Nanobody design against bacterial ribosomal protein bL21

The target is the bacterial large ribosomal subunit protein bL21: MSYAIIETGGKQYRVEVGRFYDVELLEAEPDSKLTIDKVLFANLDGDISIGQPIVDNASVEVTVLRHLKAKKVIVYKMRPKKKTRRKNGHRQPLSRIMVEAINLSGKAA

The starting binder is this nanobody, numbered sequentially along the chain: QVQLQESGGGLVQPGGSLRLSCAASGSISGIDAMGWYRQPPGKQREWVATIIISGKPVYADSVKGRFAISRDNAKNTVYLQMNDLKPEDTAVYYCNARDDDGESWGQGTQVTVSS

Backbone model:
Amino acid sequence: MSYAIIETGGKQYRVEVGRFYDVELLEAEPDSKLTIDKVLFANLDGDISIGQPIVDNASVEVTVLRHLKAKKVIVYKMRPKKKTRRKNGHRQPLSRIMVEAINLSGKAA
Amino acid sequence: QVQLQESGGGLVQPGGSLRLSCAASGSISGIDAMGWYRQPPGKQREWVATIIISGKPVYADSVKGRFAISRDNAKNTVYLQMNDLKPEDTAVYYCNARDDDGESWGQGTQVTVSS
Repeated sequence: MSYAIIETGGKQYRVEVGRFYDVELLEAEPDSKLTIDKVLFANLDGDISIGQPIVDNASVEVTVLRHLKAKKVIVYKMRPKKKTRRKNGHRQPLSRIMVEAINLSGKAA
Repeated sequence: QVQLQESGGGLVQPGGSLRLSCAASGSISGIDAMGWYRQPPGKQREWVATIIISGKPVYADSVKGRFAISRDNAKNTVYLQMNDLKPEDTAVYYCNARDDDGESWGQGTQVTVSS
């Protein structure tokens, strides 16, 4: 099994080649290819690399499919002595990516 | 829901060719990408190729140069042309589609490469 843990937008994601992930919004156009260099951990068929904190010579290539908003989340502000509440909708901006490759020192998954 | 139906699998000799088809039906307007995975005997499912809604193909390294993915938008069908087949390409091939609800999978079609 091959996977990596990457960091982007202040969050971490466990990714596998060929899979899709909705991550914090990226500053890239749809259809563009990006390389993510913040790789915290990689396992390429049992060849494990652990970041200190970043795995040197590791990268994850992704294609951006599109940008979207997460499902609406209702954020309530409650006042302790009242039975009323204010309703706020929030939808986190995201980018849908597809992982093309996990690279380590010239090897790829 | 998206429904996927694979076809085109079979028995082929090493060096031969096959073309797989995957027809999509149902709620297809939101599909971002379609592609192929395969599961070799006794092994985990592995990614093969993906075609993004823009028409951009992406391939796993193990099939680059031998396989070609394409899409016929009028038929909502994705094809995988497999050339120079090797015994290690023997697997059940699954069609896959990605939309806002997640991923949908077909039932699979068997490809066997043997003398």

All structures and outcomes here are computed by structure prediction, not measured.

Q: The binder's R98, in CDR3, lies against the target's F20 and R96 and forms a salt bridge with its D22. What does R98→N do?

A: It is predicted to be neutral, and the starting design remains the running best. Asparagine keeps only the F20 contact. Losing the salt bridge may be offset by removing a positive charge beside the target's R96.

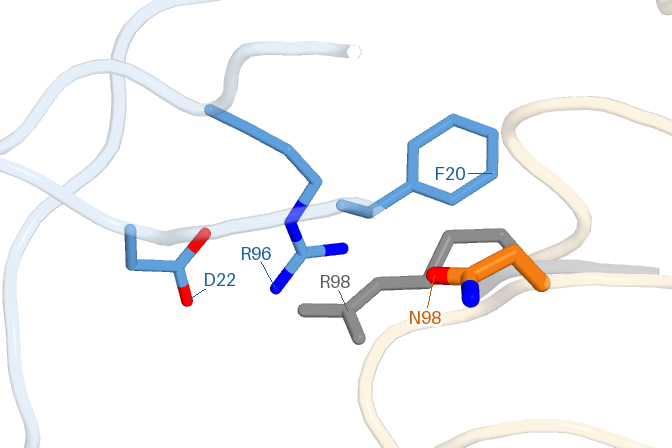
R98→N near the target's F20, D22 and R96, with the old side chain gray, the new one orange and target residues blue. Dashes in these pictures mark polar contacts in a single prediction; the text counts only contacts that most of the models share.

Q: K56 in the binder's CDR2 grazes the target's D31, K33 and T63, while E103 in CDR3 pairs with the target's R19. How do K56→E and E103→Y fare?

A: The modelled interface deteriorates sharply, and the nanobody has no reliable placement. Tyrosine cannot form the salt bridge, and glutamate could repel the target's D31, so either may be responsible.

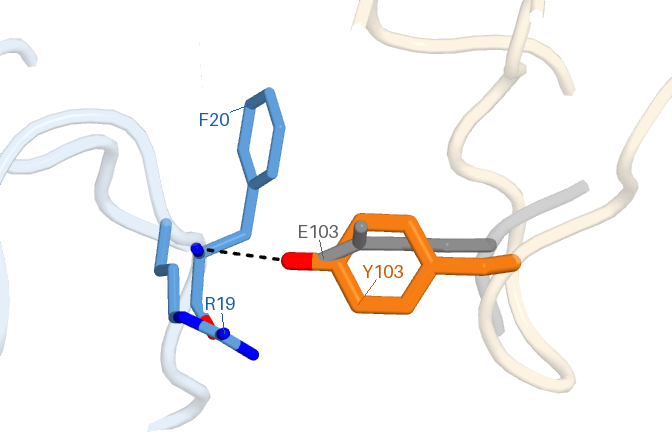
E103→Y beside the target's R19 and F20.

Q: The binder's I52, in CDR2, rests on the target's T63 and L65. What happens with I52→W?

A: The replacement is expected to hurt badly. The position of the binder becomes uncertain, probably because the large ring fits poorly against these strand residues.

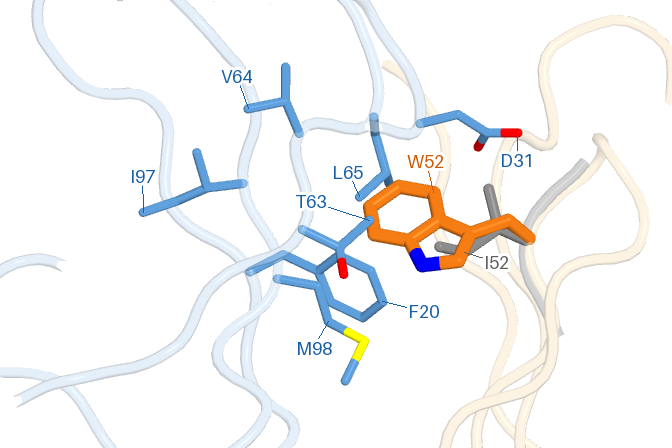
I52→W, laid onto the earlier pose, with the target's T63, L65 and their neighbours.

Q: V58 in the binder's CDR2 touches the target's M98 and E100. What comes of V58→L?

A: The modelled interaction gets stronger, and this becomes the running best. Leucine keeps E100 and trades M98 for the target's T63. Its longer reach may suit the spot, although the binder's Y37, T50 and I52 each give up some packing.

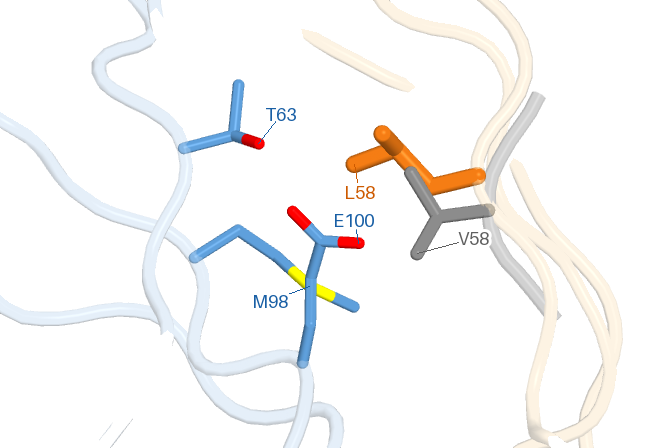
V58→L among the target's T63, M98 and E100.

Q: The binder's L58 now spans the target's T63 and E100, and D100 in CDR3 forms salt bridges with the target's R66 and R96. What about L58→Y with D100→E?

A: The pair is predicted to be strongly deleterious, leaving no trustworthy arrangement of the complex. Tyrosine may be too bulky, or the longer acid may misplace its charge.

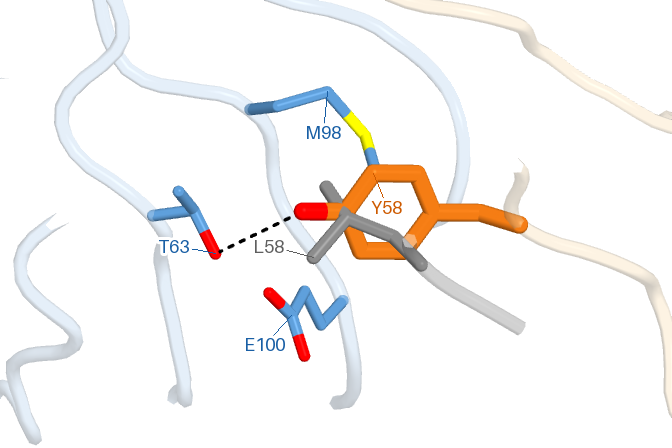
L58→Y with the target's T63, M98 and E100.

Q: The binder's L58 contacts the target's T63 and E100, whereas N96 in CDR3 only brushes the target's F20. How does L58→G with N96→Y turn out?

A: The modelled interaction gets much weaker. Tyrosine settles against F20, but glycine makes no lasting contact. The lost leucine packing is a plausible cause, though tyrosine could share the blame.

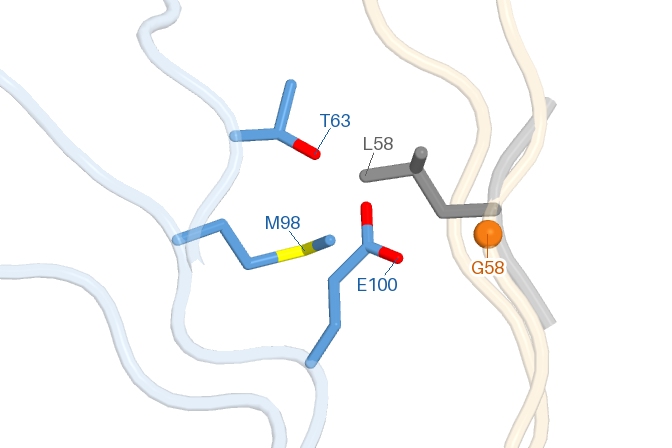
L58→G near the target's T63, M98 and E100.

Q: S54 in the binder's CDR2 hydrogen-bonds to the target's D31. What is the effect of S54→H?

A: It is predicted to be very harmful, with no dependable docking. The histidine ring probably cannot reproduce a bond made by a small hydroxyl at close range.

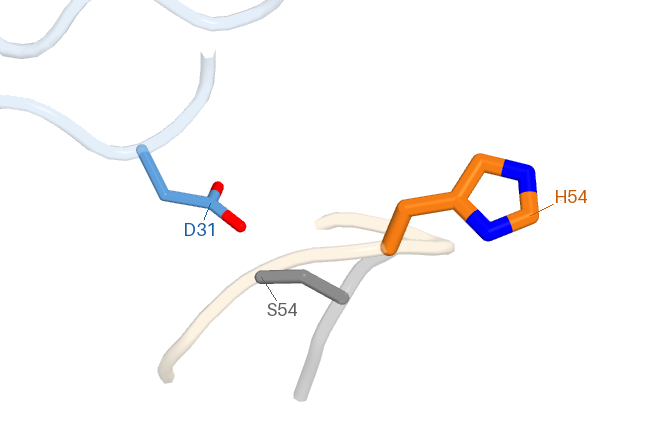
S54→H beside the target's D31.

Q: The binder's A33, in CDR1, sits against the target's F20, and its D100 pairs with the target's R66 and R96. What follows from A33→V and D100→Q?

A: The modelled interface deteriorates greatly, and the binder's placement is left in doubt. Glutamine lacks the charge that attracts the arginines, and valine may crowd F20. The trial cannot separate these effects.

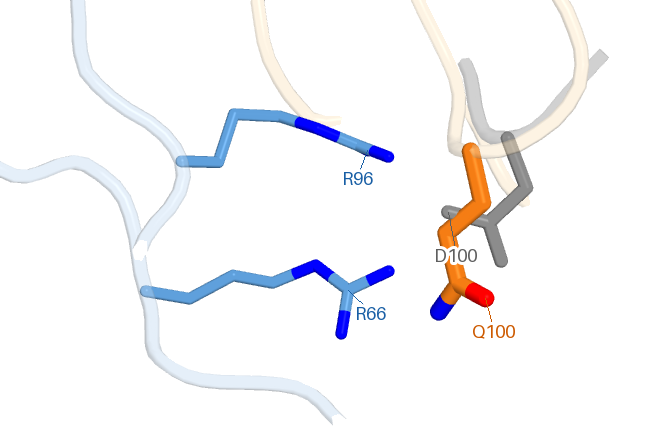
D100→Q, laid onto the earlier pose, with the target's R66 and R96.

Q: The binder's I52 touches the target's L65, and its L58 touches the target's T63 and E100. How do I52→V and L58→M do together?

A: They are expected to hurt considerably. Valine still reaches L65, and methionine keeps leucine's partners while adding the target's M98, so the contacts do not explain the loss.

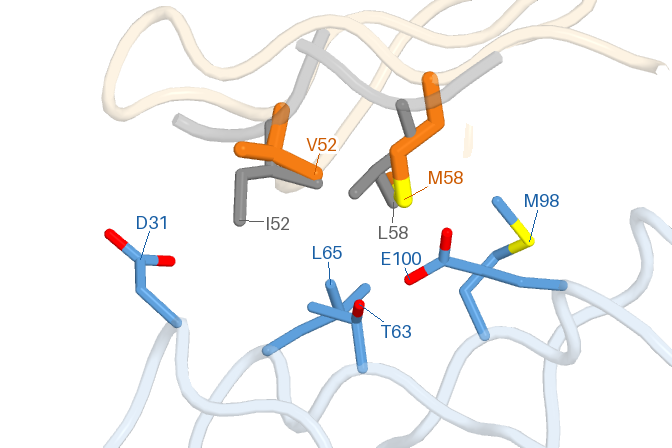
L58→M and I52→V with the target's D31, T63, L65, M98 and E100.

Q: The binder's I52 leans on the target's L65, while the neighbouring I53 has no consistent partner. What results from I52→L and I53→R?

A: The modelled interface improves, and both replacements enter the running best. Leucine keeps L65 and also touches the target's D31, and the binder's T50 regains the target's M98. Arginine makes no stable contact. Better packing is a possible reason, but neither replacement is tested alone.

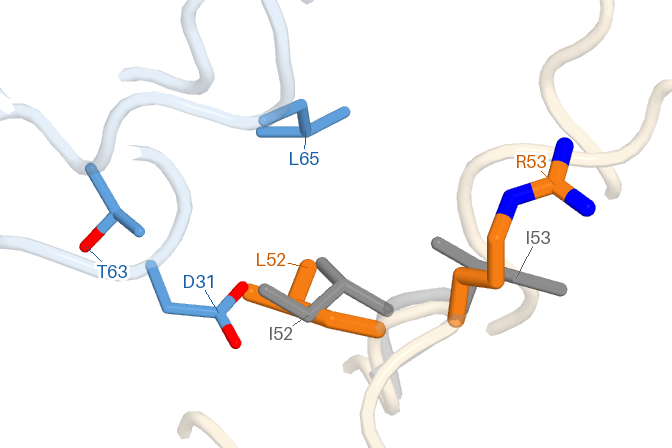
I52→L and I53→R near the target's D31, T63 and L65.

Q: The binder's R98 still meets the target's F20, D22 and R96. What does R98→P do?

A: The modelled interaction gets far weaker. Proline touches F20 and R96, but contacts rearrange elsewhere, with the binder's L52 leaving the target's L65. Since asparagine is tolerated without the D22 salt bridge, proline's rigid backbone is the likelier cause.

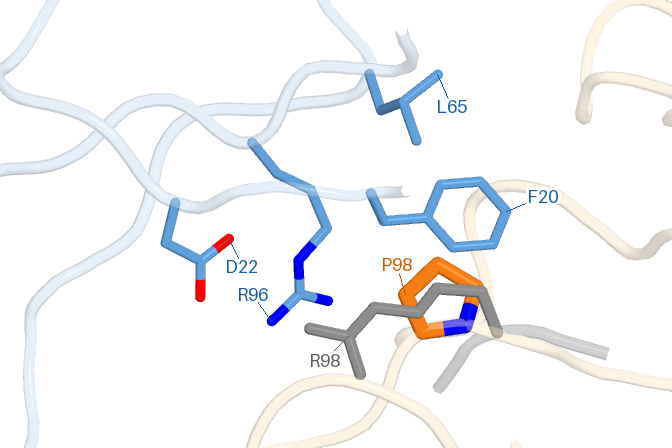
R98→P with the target's F20, D22, L65 and R96.

Q: In the running best, K56 hydrogen-bonds to the backbone of the target's D31, and R98 lies by the target's F20, D22 and R96. How do K56→S and R98→Q fare?

A: The combination is predicted to be harmful. Serine loses hold of the target, while glutamine packs against F20 and bonds to its backbone. The binder shifts, and its Y37 leaves the target's G18. The missing lysine bond may contribute, though glutamine is not ruled out.

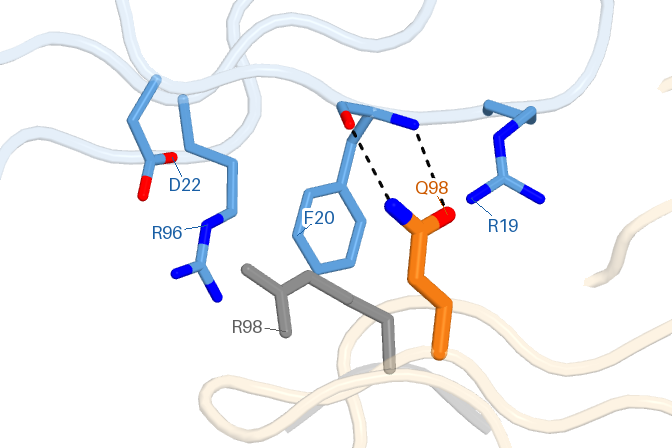
R98→Q near the target's R19, F20, D22 and R96.

Q: The binder's N96 skims the target's F20, and its R98 contacts the target's F20, D22 and R96. What happens with N96→M and R98→E?

A: The pair is predicted to be harmless but brings no gain, so it is not kept. Both new side chains rest on F20, while the binder's E103 leaves that ring and its T50 leaves the target's M98. Gains and losses may cancel.

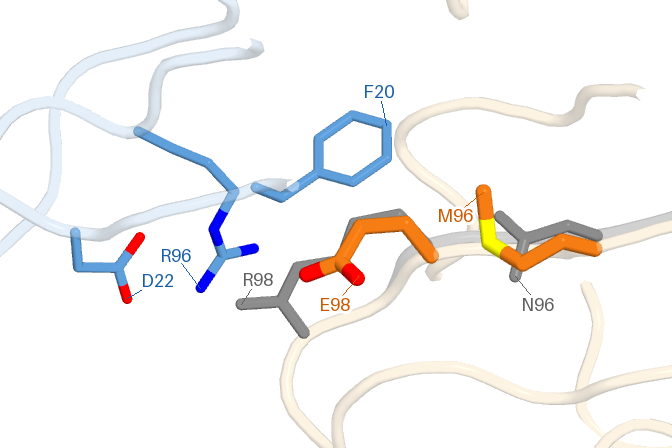
R98→E and N96→M by the target's F20, D22 and R96.

Q: What if the binder's R98, next to the target's F20, D22 and R96, undergoes R98→V?

A: The modelled interaction stays about the same, and so does the running best. Valine touches only F20, again suggesting that the D22 salt bridge is dispensable.

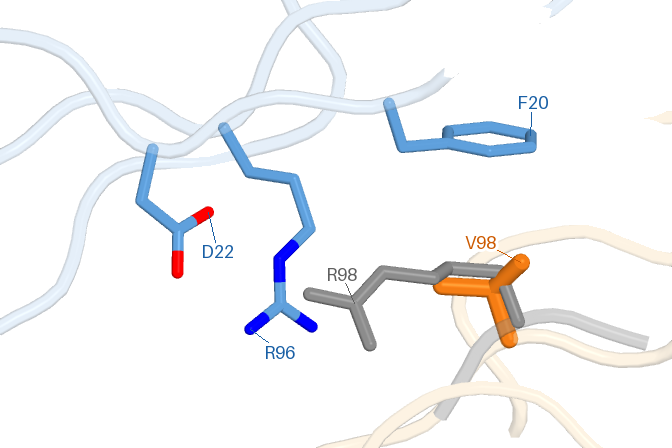
R98→V with the target's F20, D22 and R96.

Q: The binder's L58 lies on the target's T63 and E100, and its R98 by the target's F20, D22 and R96. What comes of L58→I with R98→E?

A: The modelled interaction gets weaker, even though glutamate keeps F20 and forms a salt bridge with R96. Isoleucine swaps T63 for the target's M98, giving the same contacts as the original valine. Because glutamate is tolerated alongside N96→M, isoleucine is the likelier cause.

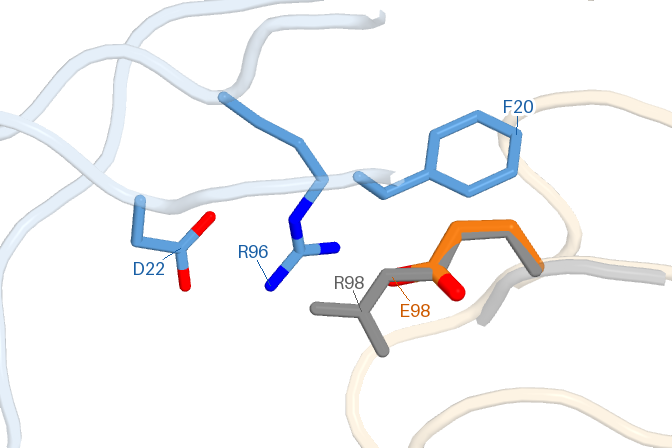
R98→E beside the target's F20, D22 and R96.

Q: The binder's L52 touches the target's D31 and L65, and its N96 just reaches the target's F20. How do L52→W and N96→S turn out?

A: They are predicted to be highly deleterious. Tryptophan spreads over the target's F20, T63, L65 and M98, while serine has no regular partner. The binder's S54 loses its bond to D31 and its L58 leaves T63, suggesting that the ring displaces its neighbours.

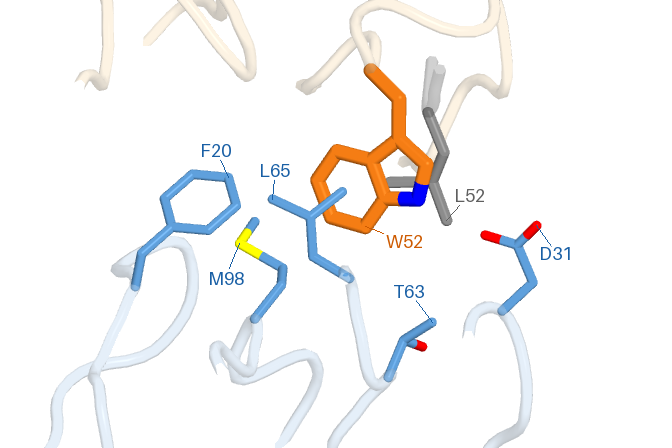
L52→W among the target's F20, D31, T63, L65 and M98.

Q: The binder's R98 meets the target's F20, D22 and R96, and its E103 pairs with the target's R19 and touches F20. What about R98→Y with E103→D?

A: Together they are predicted to be beneficial, and both join the running best. Tyrosine packs against F20 and R96, aspartate keeps the R19 salt bridge, and the binder's Y37 gains a hydrogen bond to R19. An uncharged ring plausibly suits this aromatic and cationic patch, but the credit cannot be divided.

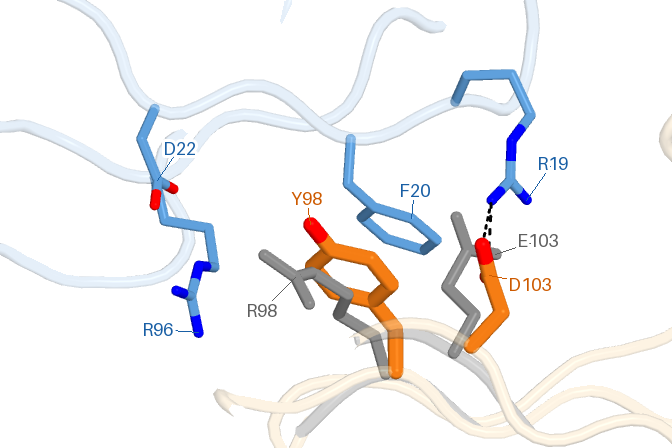
R98→Y and E103→D with the target's R19, F20, D22 and R96.

Q: In the binder's CDR2, T50 rests on the target's M98 and L52 on the target's L65. What follows from T50→I and L52→E?

A: The modelled interface deteriorates severely, and no convincing complex emerges. Glutamate would put a charge against hydrophobic L65 and near the target's acidic D31, while isoleucine may crowd M98.

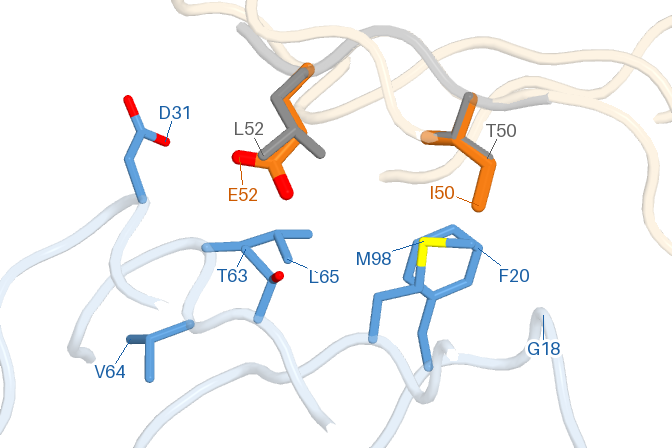
L52→E and T50→I, laid onto the earlier pose, with the target's D31, L65, M98 and nearby residues.

The best design overall carries I52→L, I53→R, V58→L, R98→Y and E103→D. Its modelled interface is confident and far better than the starting one.

Its sequence is: QVQLQESGGGLVQPGGSLRLSCAASGSISGIDAMGWYRQPPGKQREWVATILRSGKPLYADSVKGRFAISRDNAKNTVYLQMNDLKPEDTAVYYCNAYDDDGDSWGQGTQVTVSS

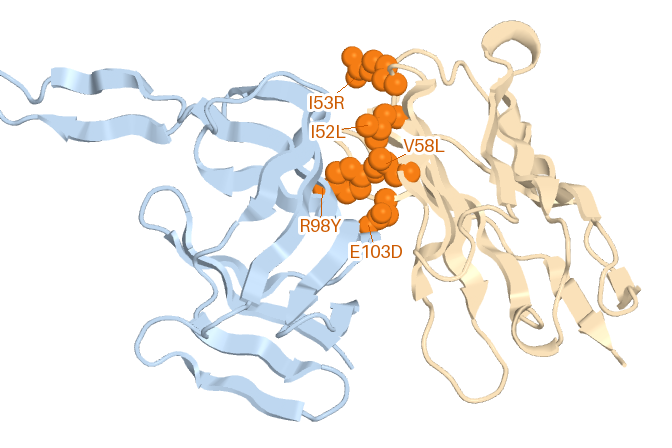
The final complex, with the target pale blue, the binder pale orange and the changed side chains as orange spheres.

Against this target, the predictions favor acidic binder residues facing the arginines: D32 and D100 at the target's R66 and R96, and D103 at its R19. They favor leucine at binder position 52, over the target's L65, and at 58, across its T63 and E100, with S54 and K56 hydrogen-bonding to its D31. Binder position 98 accepts several side chains against the target's F20, with tyrosine in the best design. Small A33 also meets F20, and T50 meets the target's M98. The framework's Y37 and W47, never varied, cover the target's V17 to R19, M98 and E100.

The predictions disfavor tryptophan at binder position 52, histidine at 54 and proline at 98. On the less direct evidence of paired replacements, they also argue against moving away from leucine at 58, putting an acid at 52 or 56, or removing the charge at 100 or 103. Extra contacts alone do not ensure a stronger modelled interaction.